# Shaping a minibinder against a HEPN AbiU2-like protein

The starting design is a 70-residue minibinder set against a HEPN AbiU2-like domain-containing protein from Actinomycetes.

Target sequence: MRGPNGPGHPPSEPVIAERLRTEATNWINGVSLQSSRIAQAFRNRHSSHVDFQALEIDLHFFLIAVFRLRRCVERVSNRVRGLSVPLTARVGVFDDAIPSLRRLRNVSEHIDEYNLDEGRDSQVSRIQVQTWYLDTAEGGGLIWGWLGERLDVEQTHEAALLLYRGFLADVDTWIGTARAGSDSLSADHPADTSAMSDPADIETA

Starting binder: MYEIEVYVADVEAAKKLLKNLKDVEVLSVEQKEEYVMITIRSKEDLEEISKEVIEIFKNTDLEVYMVRVA

Computed backbone of the complex, before any changes:
Amino acid sequence: MRGPNGPGHPPSEPVIAERLRTEATNWINGVSLQSSRIAQAFRNRHSSHVDFQALEIDLHFFLIAVFRLRRCVERVSNRVRGLSVPLTARVGVFDDAIPSLRRLRNVSEHIDEYNLDEGRDSQVSRIQVQTWYLDTAEGGGLIWGWLGERLDVEQTHEAALLLYRGFLADVDTWIGTARAGSDSLSADHPADTSAMSDPADIETA
Amino acid sequence: MYEIEVYVADVEAAKKLLKNLKDVEVLSVEQKEEYVMITIRSKEDLEEISKEVIEIFKNTDLEVYMVRVA
């Protein structure tokens, strides 16, 4: 139960959409940064200092950024009624494109438990967590082999970009529709002014 | 044929790998700063080699990394 005296007021739907759009932008930038770092480390792997621990860290941060982008879109789909249908569909398409993401991310987030053979998935042993490889896709992109899964880094980055761009387009369309509807309602229903006192779109850049 | 670099922590891990890895041609063994790099040639791809490596090193604390070269 949340009332006006709680720890804070829940944000309005426009505020939710704008805040999570801003967060999603940070995460897609993180995905692109990690993808670039991984590709560079692979190209330079034969120099005198191959740092597989640093590369492994970049691969895990790549997973984190990709999943957090997905979570932003999913959260808007659950909290902004006018965006629920299109964003649920986009998340579904994204999930189908990268079926291994959820499993890899779940093990990655609990890696301390798996390193002690205490992980929830009894099929994942410590040696499986500690053994991974890099392969080359047909198009020259990198494939991360881990836990019996193969994750194509370039294709995952492309799927993330598609999800992000669709998310931005849907939010922009929804904001335009909401403003048009608000202007019409203001003309017809002057007594309902409380909905007009929170023009969140004006305060965000 | 696949050419694969296998990175293991030390010479003892390298010896265990070379003793137990099946049907591969060992092209080189090089001591690097933090690990031993073993280059092999195999008819099996990285996915299959990875399964063999996991079996060889089960119940160990070793970390193993592999990269396809060709």

The binder's fourth strand pairs with the target strand carrying W132 and L134, through backbone hydrogen bonds from binder V64, M66 and R68. Its second helix lays L46, S50, I54 and F57 along the target stretch from D135 back to I127. Binder Y7, Y35, Y65 and V67 gather around target F52.

All structures and binding outcomes here are computed, with no experiment behind them. Each step makes replacements in the template, meaning the best design so far. Replacements always refer to binder residues.

## Step 1: Y7F/D45N/R68I

For the binder carrying Y7F/D45N/R68I, predicted association with the target is strongly favored over the starting template. On the fourth strand, R68 forms a salt bridge with target D135. I68 gives this up, rests against target Y133 and extends its backbone pairing to W132 as well as L134. A branched, strand-friendly side chain plausibly suits this aromatic neighbor, though the replacements share the credit. F7 keeps the contact with target F52, and loop position 45 stays off the interface. This design becomes the template.

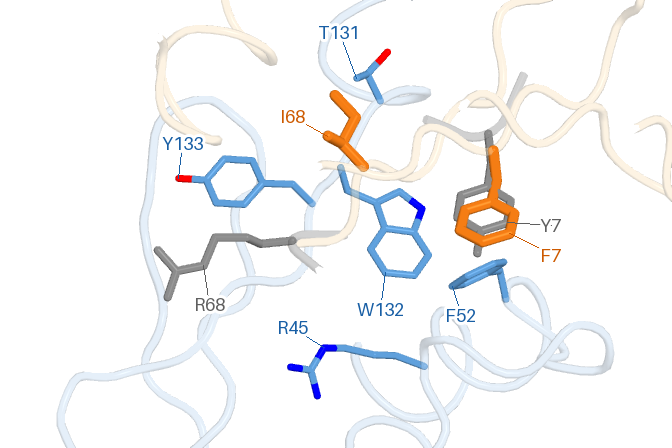
R68I and Y7F near target F52, W132 and Y133, with the old binder laid onto the new pose, old side chains gray, new ones orange and target residues blue. Here and below, any dashes link polar atoms that lie close in one sampled model; some don't hold up in repeat predictions, and the text doesn't count them.

## Step 2: L46Y/M66L

Modeling suggests that, upon L46Y/M66L, the binder loses much of its affinity. Helix position 46 still meets target Y133 and D135, and strand position 66 keeps its backbone bonds to target Q130 and W132. Next door, however, binder Y65 loses its hydrogen bonds to target E56 and W132, so the cost may be indirect.

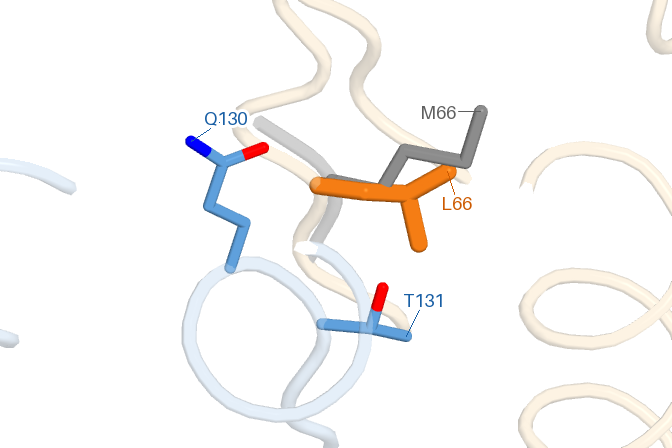
M66L beside target Q130 and T131.

## Step 3: E34L/I54V/F57P

In the model, E34L/I54V/F57P renders the binder far less sticky toward the target. I54 and F57 in the second helix both cover target I127, and neither the shorter valine nor the proline maintains that contact. Proline may also distort the helix end, as the following binder loop loses its backbone bonds to target R126. Loop position 34 remains peripheral.

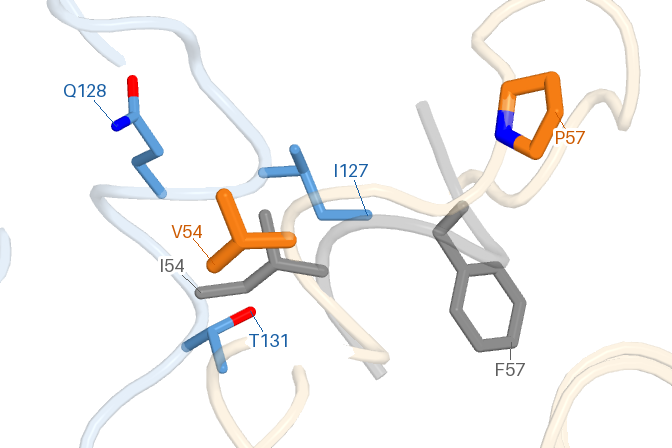
I54V and F57P facing target I127, Q128 and T131.

## Step 4: L46F/V69A

If L46F/V69A were made, binding would be expected to suffer badly. F46 keeps the leucine's partners, target Y133 and D135. At the end of the fourth strand, V69 sits against target R45 and F52, whereas alanine only grazes the surface. Lost packing is one likely cost, and binder Y65 again sheds its hydrogen bonds.

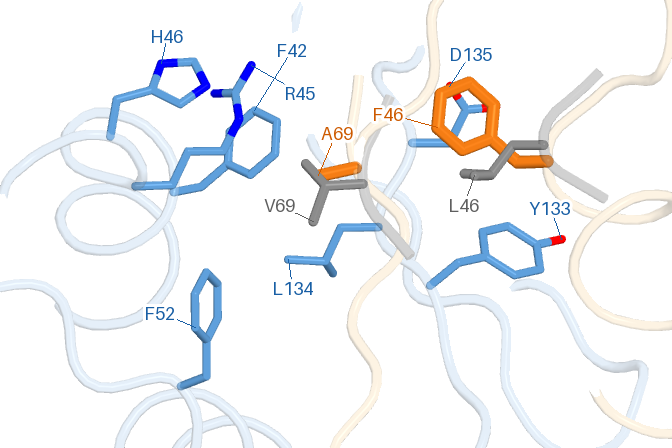
V69A and L46F with target F42, R45, F52, Y133 and D135.

## Step 5: E34Q/L46F

For the binder carrying E34Q/L46F, computed association is disfavored relative to the template. Position 34 merely brushes target Q53 either way. F46 holds target Y133 but this time lets go of D135. With the other replacement so peripheral, the result hints that a rigid ring fits here less well than leucine.

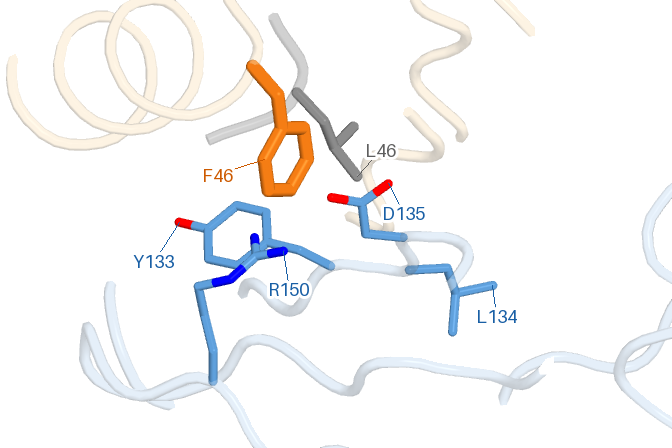
L46F near target Y133, D135 and R150.

## Step 6: L46E/I68V

Modeling points to a large loss of affinity upon L46E/I68V. E46 still touches target Y133 but brings a negative charge close to target D135, where repulsion is likely. V68 also retains target Y133, yet lacks the isoleucine's backbone bonds to W132 and L134. Either defect could matter.

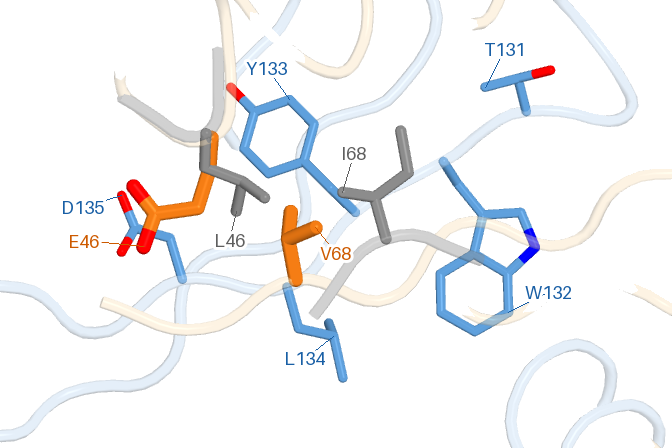
I68V and L46E along target T131 to D135.

## Step 7: D61G/L62N

D61G/L62N is predicted to leave the binder much less sticky. Both residues lie in the loop between the second helix and the fourth strand, where binder T60 and L62 make backbone hydrogen bonds to target R126. These bonds vanish, as does the faint contact from D61. The original side chains may help hold the loop in a shape that presents its backbone to the arginine.

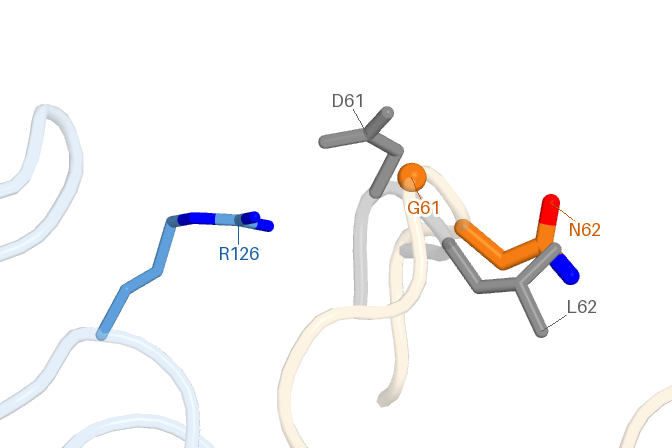
L62N and D61G next to target R126.

## Step 8: E5Q/E34G

If E5Q/E34G were made, the model indicates that binding would be compromised. On the first strand, E5 hydrogen-bonds to target H46, while Q5 leans on target F52 instead. Binder F7 and Y35 both come away from that ring, and G34 has no lasting contact. Trading aromatic packing for a polar amide may be a poor exchange.

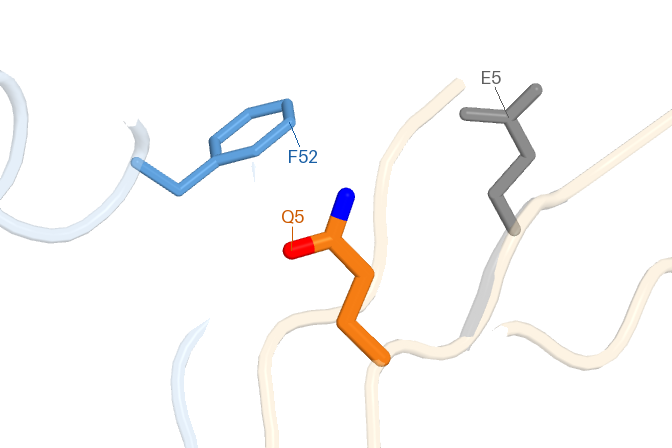
E5Q beside target F52, with the old binder laid onto the new pose.

## Step 9: S50H/M66A

For the binder carrying S50H/M66A, predicted association is favored over the template. From the second helix, S50 reaches only target Y133. H50 spans target T131, W132 and Y133 and hydrogen-bonds to the T131 backbone. A66 keeps the strand pairing and also settles against target T131. The smaller alanine may make room for the histidine ring, although neither replacement is tested alone. This design becomes the template.

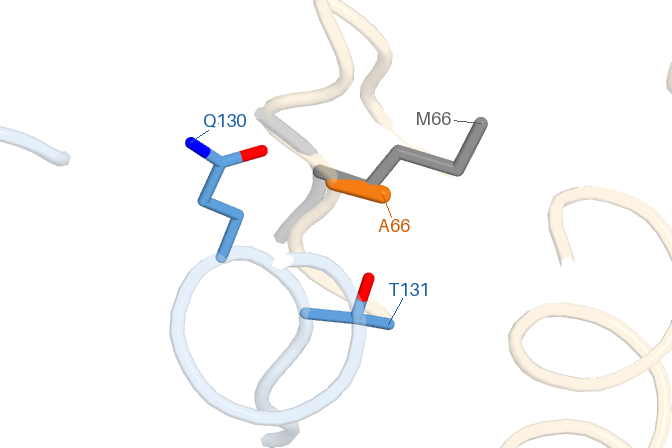
M66A beside target Q130 and T131.

## Step 10: Y65V/A66E/V67H

Modeling suggests that, upon Y65V/A66E/V67H, affinity falls sharply. In the template, Y65 hydrogen-bonds to target E56 and W132, A66 supplies backbone pairing, and V67 nestles among target F52, W132 and L134. The new residues manage only glancing contacts. A lost ring and added polarity probably unseat the fourth strand from this largely nonpolar surface.

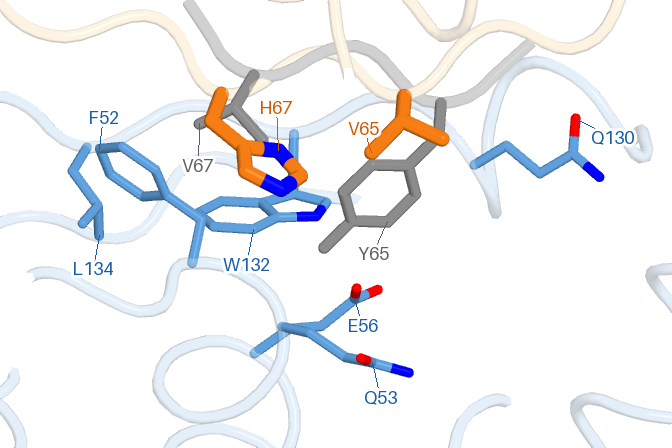
Y65V and V67H with target F52, E56, W132 and L134.

## Step 11: I54S/Y65F

In the prediction, I54S/Y65F makes the binder far less sticky. Small, polar S54 scarcely reaches target I127 and T131, which isoleucine covers. F65 lacks the tyrosine hydroxyl and loses both its hydrogen bonds and its packing at target E56 and W132. Helix and strand loosen together, so their shares of the loss cannot be separated.

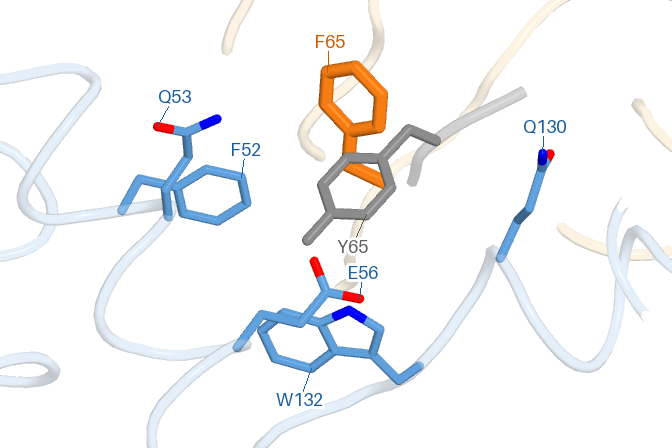
Y65F among target F52, Q53, E56, Q130 and W132.

## Step 12: F7Y/H50S/I68R

If F7Y/H50S/I68R were made, predicted binding would be severely compromised. All three restore starting residues. Y7 still meets target F52, but S50 retains only target Y133, and R68 loses the isoleucine's packing and backbone pairing. This supports the earlier reading of positions 50 and 68 without isolating either.

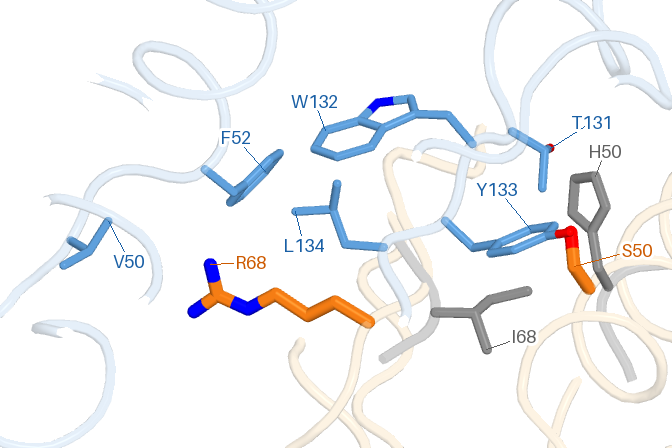
I68R and H50S near target V50 and T131 to L134.

## Step 13: E34L/F57V

For the binder carrying E34L/F57V, computed association is on par with the template. L34 gives a previously idle loop position a contact with target H49, and V57 keeps the phenylalanine's hold on target I127. The pose shifts, and binder H50 no longer rests on target T131 and W132. Gains and losses seem to cancel, and the template stays.

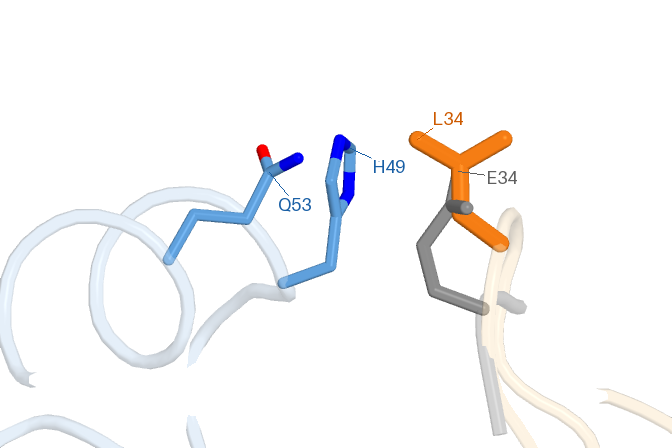
E34L near target H49 and Q53.

## Step 14: L46F/E63T

Modeling indicates that L46F/E63T costs the binder a great deal of affinity. F46 now keeps target D135 but loses Y133, while loop position 63 only skims target R126 before and after. Binder Y65 also parts from target Q53 and E56. Once more, a design that replaces L46 falls behind.

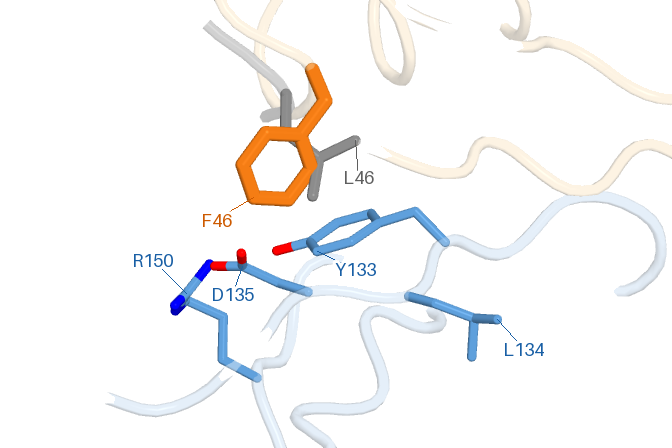
L46F with target Y133, L134, D135 and R150.

## Step 15: V67L/V69P

In the model, V67L/V69P renders the binder stickier toward the target. Both valines on the fourth strand lie against target F52 and L134. L67 instead forms backbone bonds with target W132 and L134, while P69 meets target F42 and D135 and makes a backbone hydrogen bond to R45. Pairing now runs through binder positions 65 and 67 rather than 66 and 68, suggesting a shift in strand register. This apparently outweighs the lost bond between binder Y65 and target E56. Both replacements are kept.

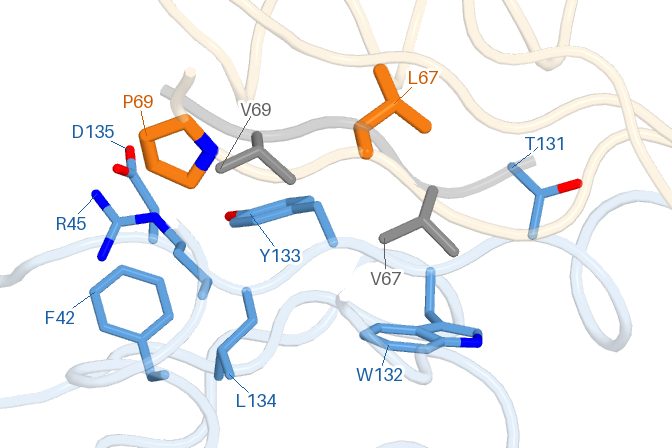
V69P and V67L with target F42, R45, W132, L134 and D135.

## The resulting design

The best design comes from step 15 and carries Y7F/D45N/S50H/M66A/V67L/R68I/V69P. Its predicted binding is far better than the starting design's, and its interface is modeled with confidence.

Final binder: MYEIEVFVADVEAAKKLLKNLKDVEVLSVEQKEEYVMITIRSKENLEEIHKEVIEIFKNTDLEVYALIPA

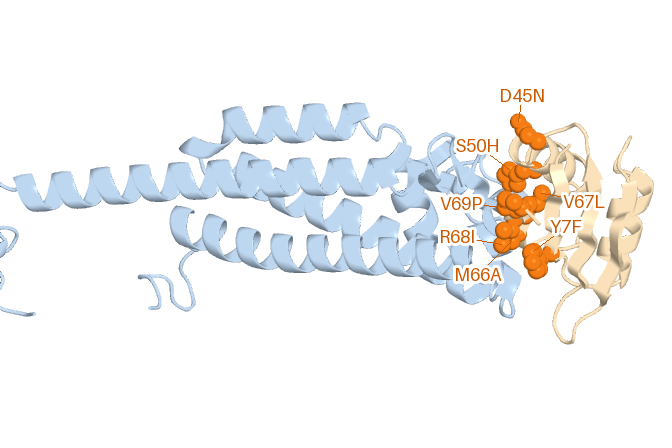
The whole final complex, with the target pale blue, the binder pale orange and side chains that differ from the start as orange spheres.

## What this target wants

The predictions favor a binder strand that pairs with target W132 and L134 and carries mostly nonpolar side chains: tyrosine at 65, alanine at 66, leucine at 67, isoleucine at 68 and proline at 69. Aromatic residues at binder positions 7 and 35 help cover target F52.

On the binder helix, they favor leucine at 46 against target Y133, histidine at 50 reaching the target T131 backbone, and hydrophobic residues at 54 and 57 over target I127. The following loop is best left offering its backbone to target R126.

They disfavor designs with aromatic or acidic residues at binder position 46, smaller residues at 54, proline at 57, glycine and asparagine at 61 and 62, or polar replacements in the middle of the pairing strand. Since every step combines replacements, these preferences are best supported in the combinations tried.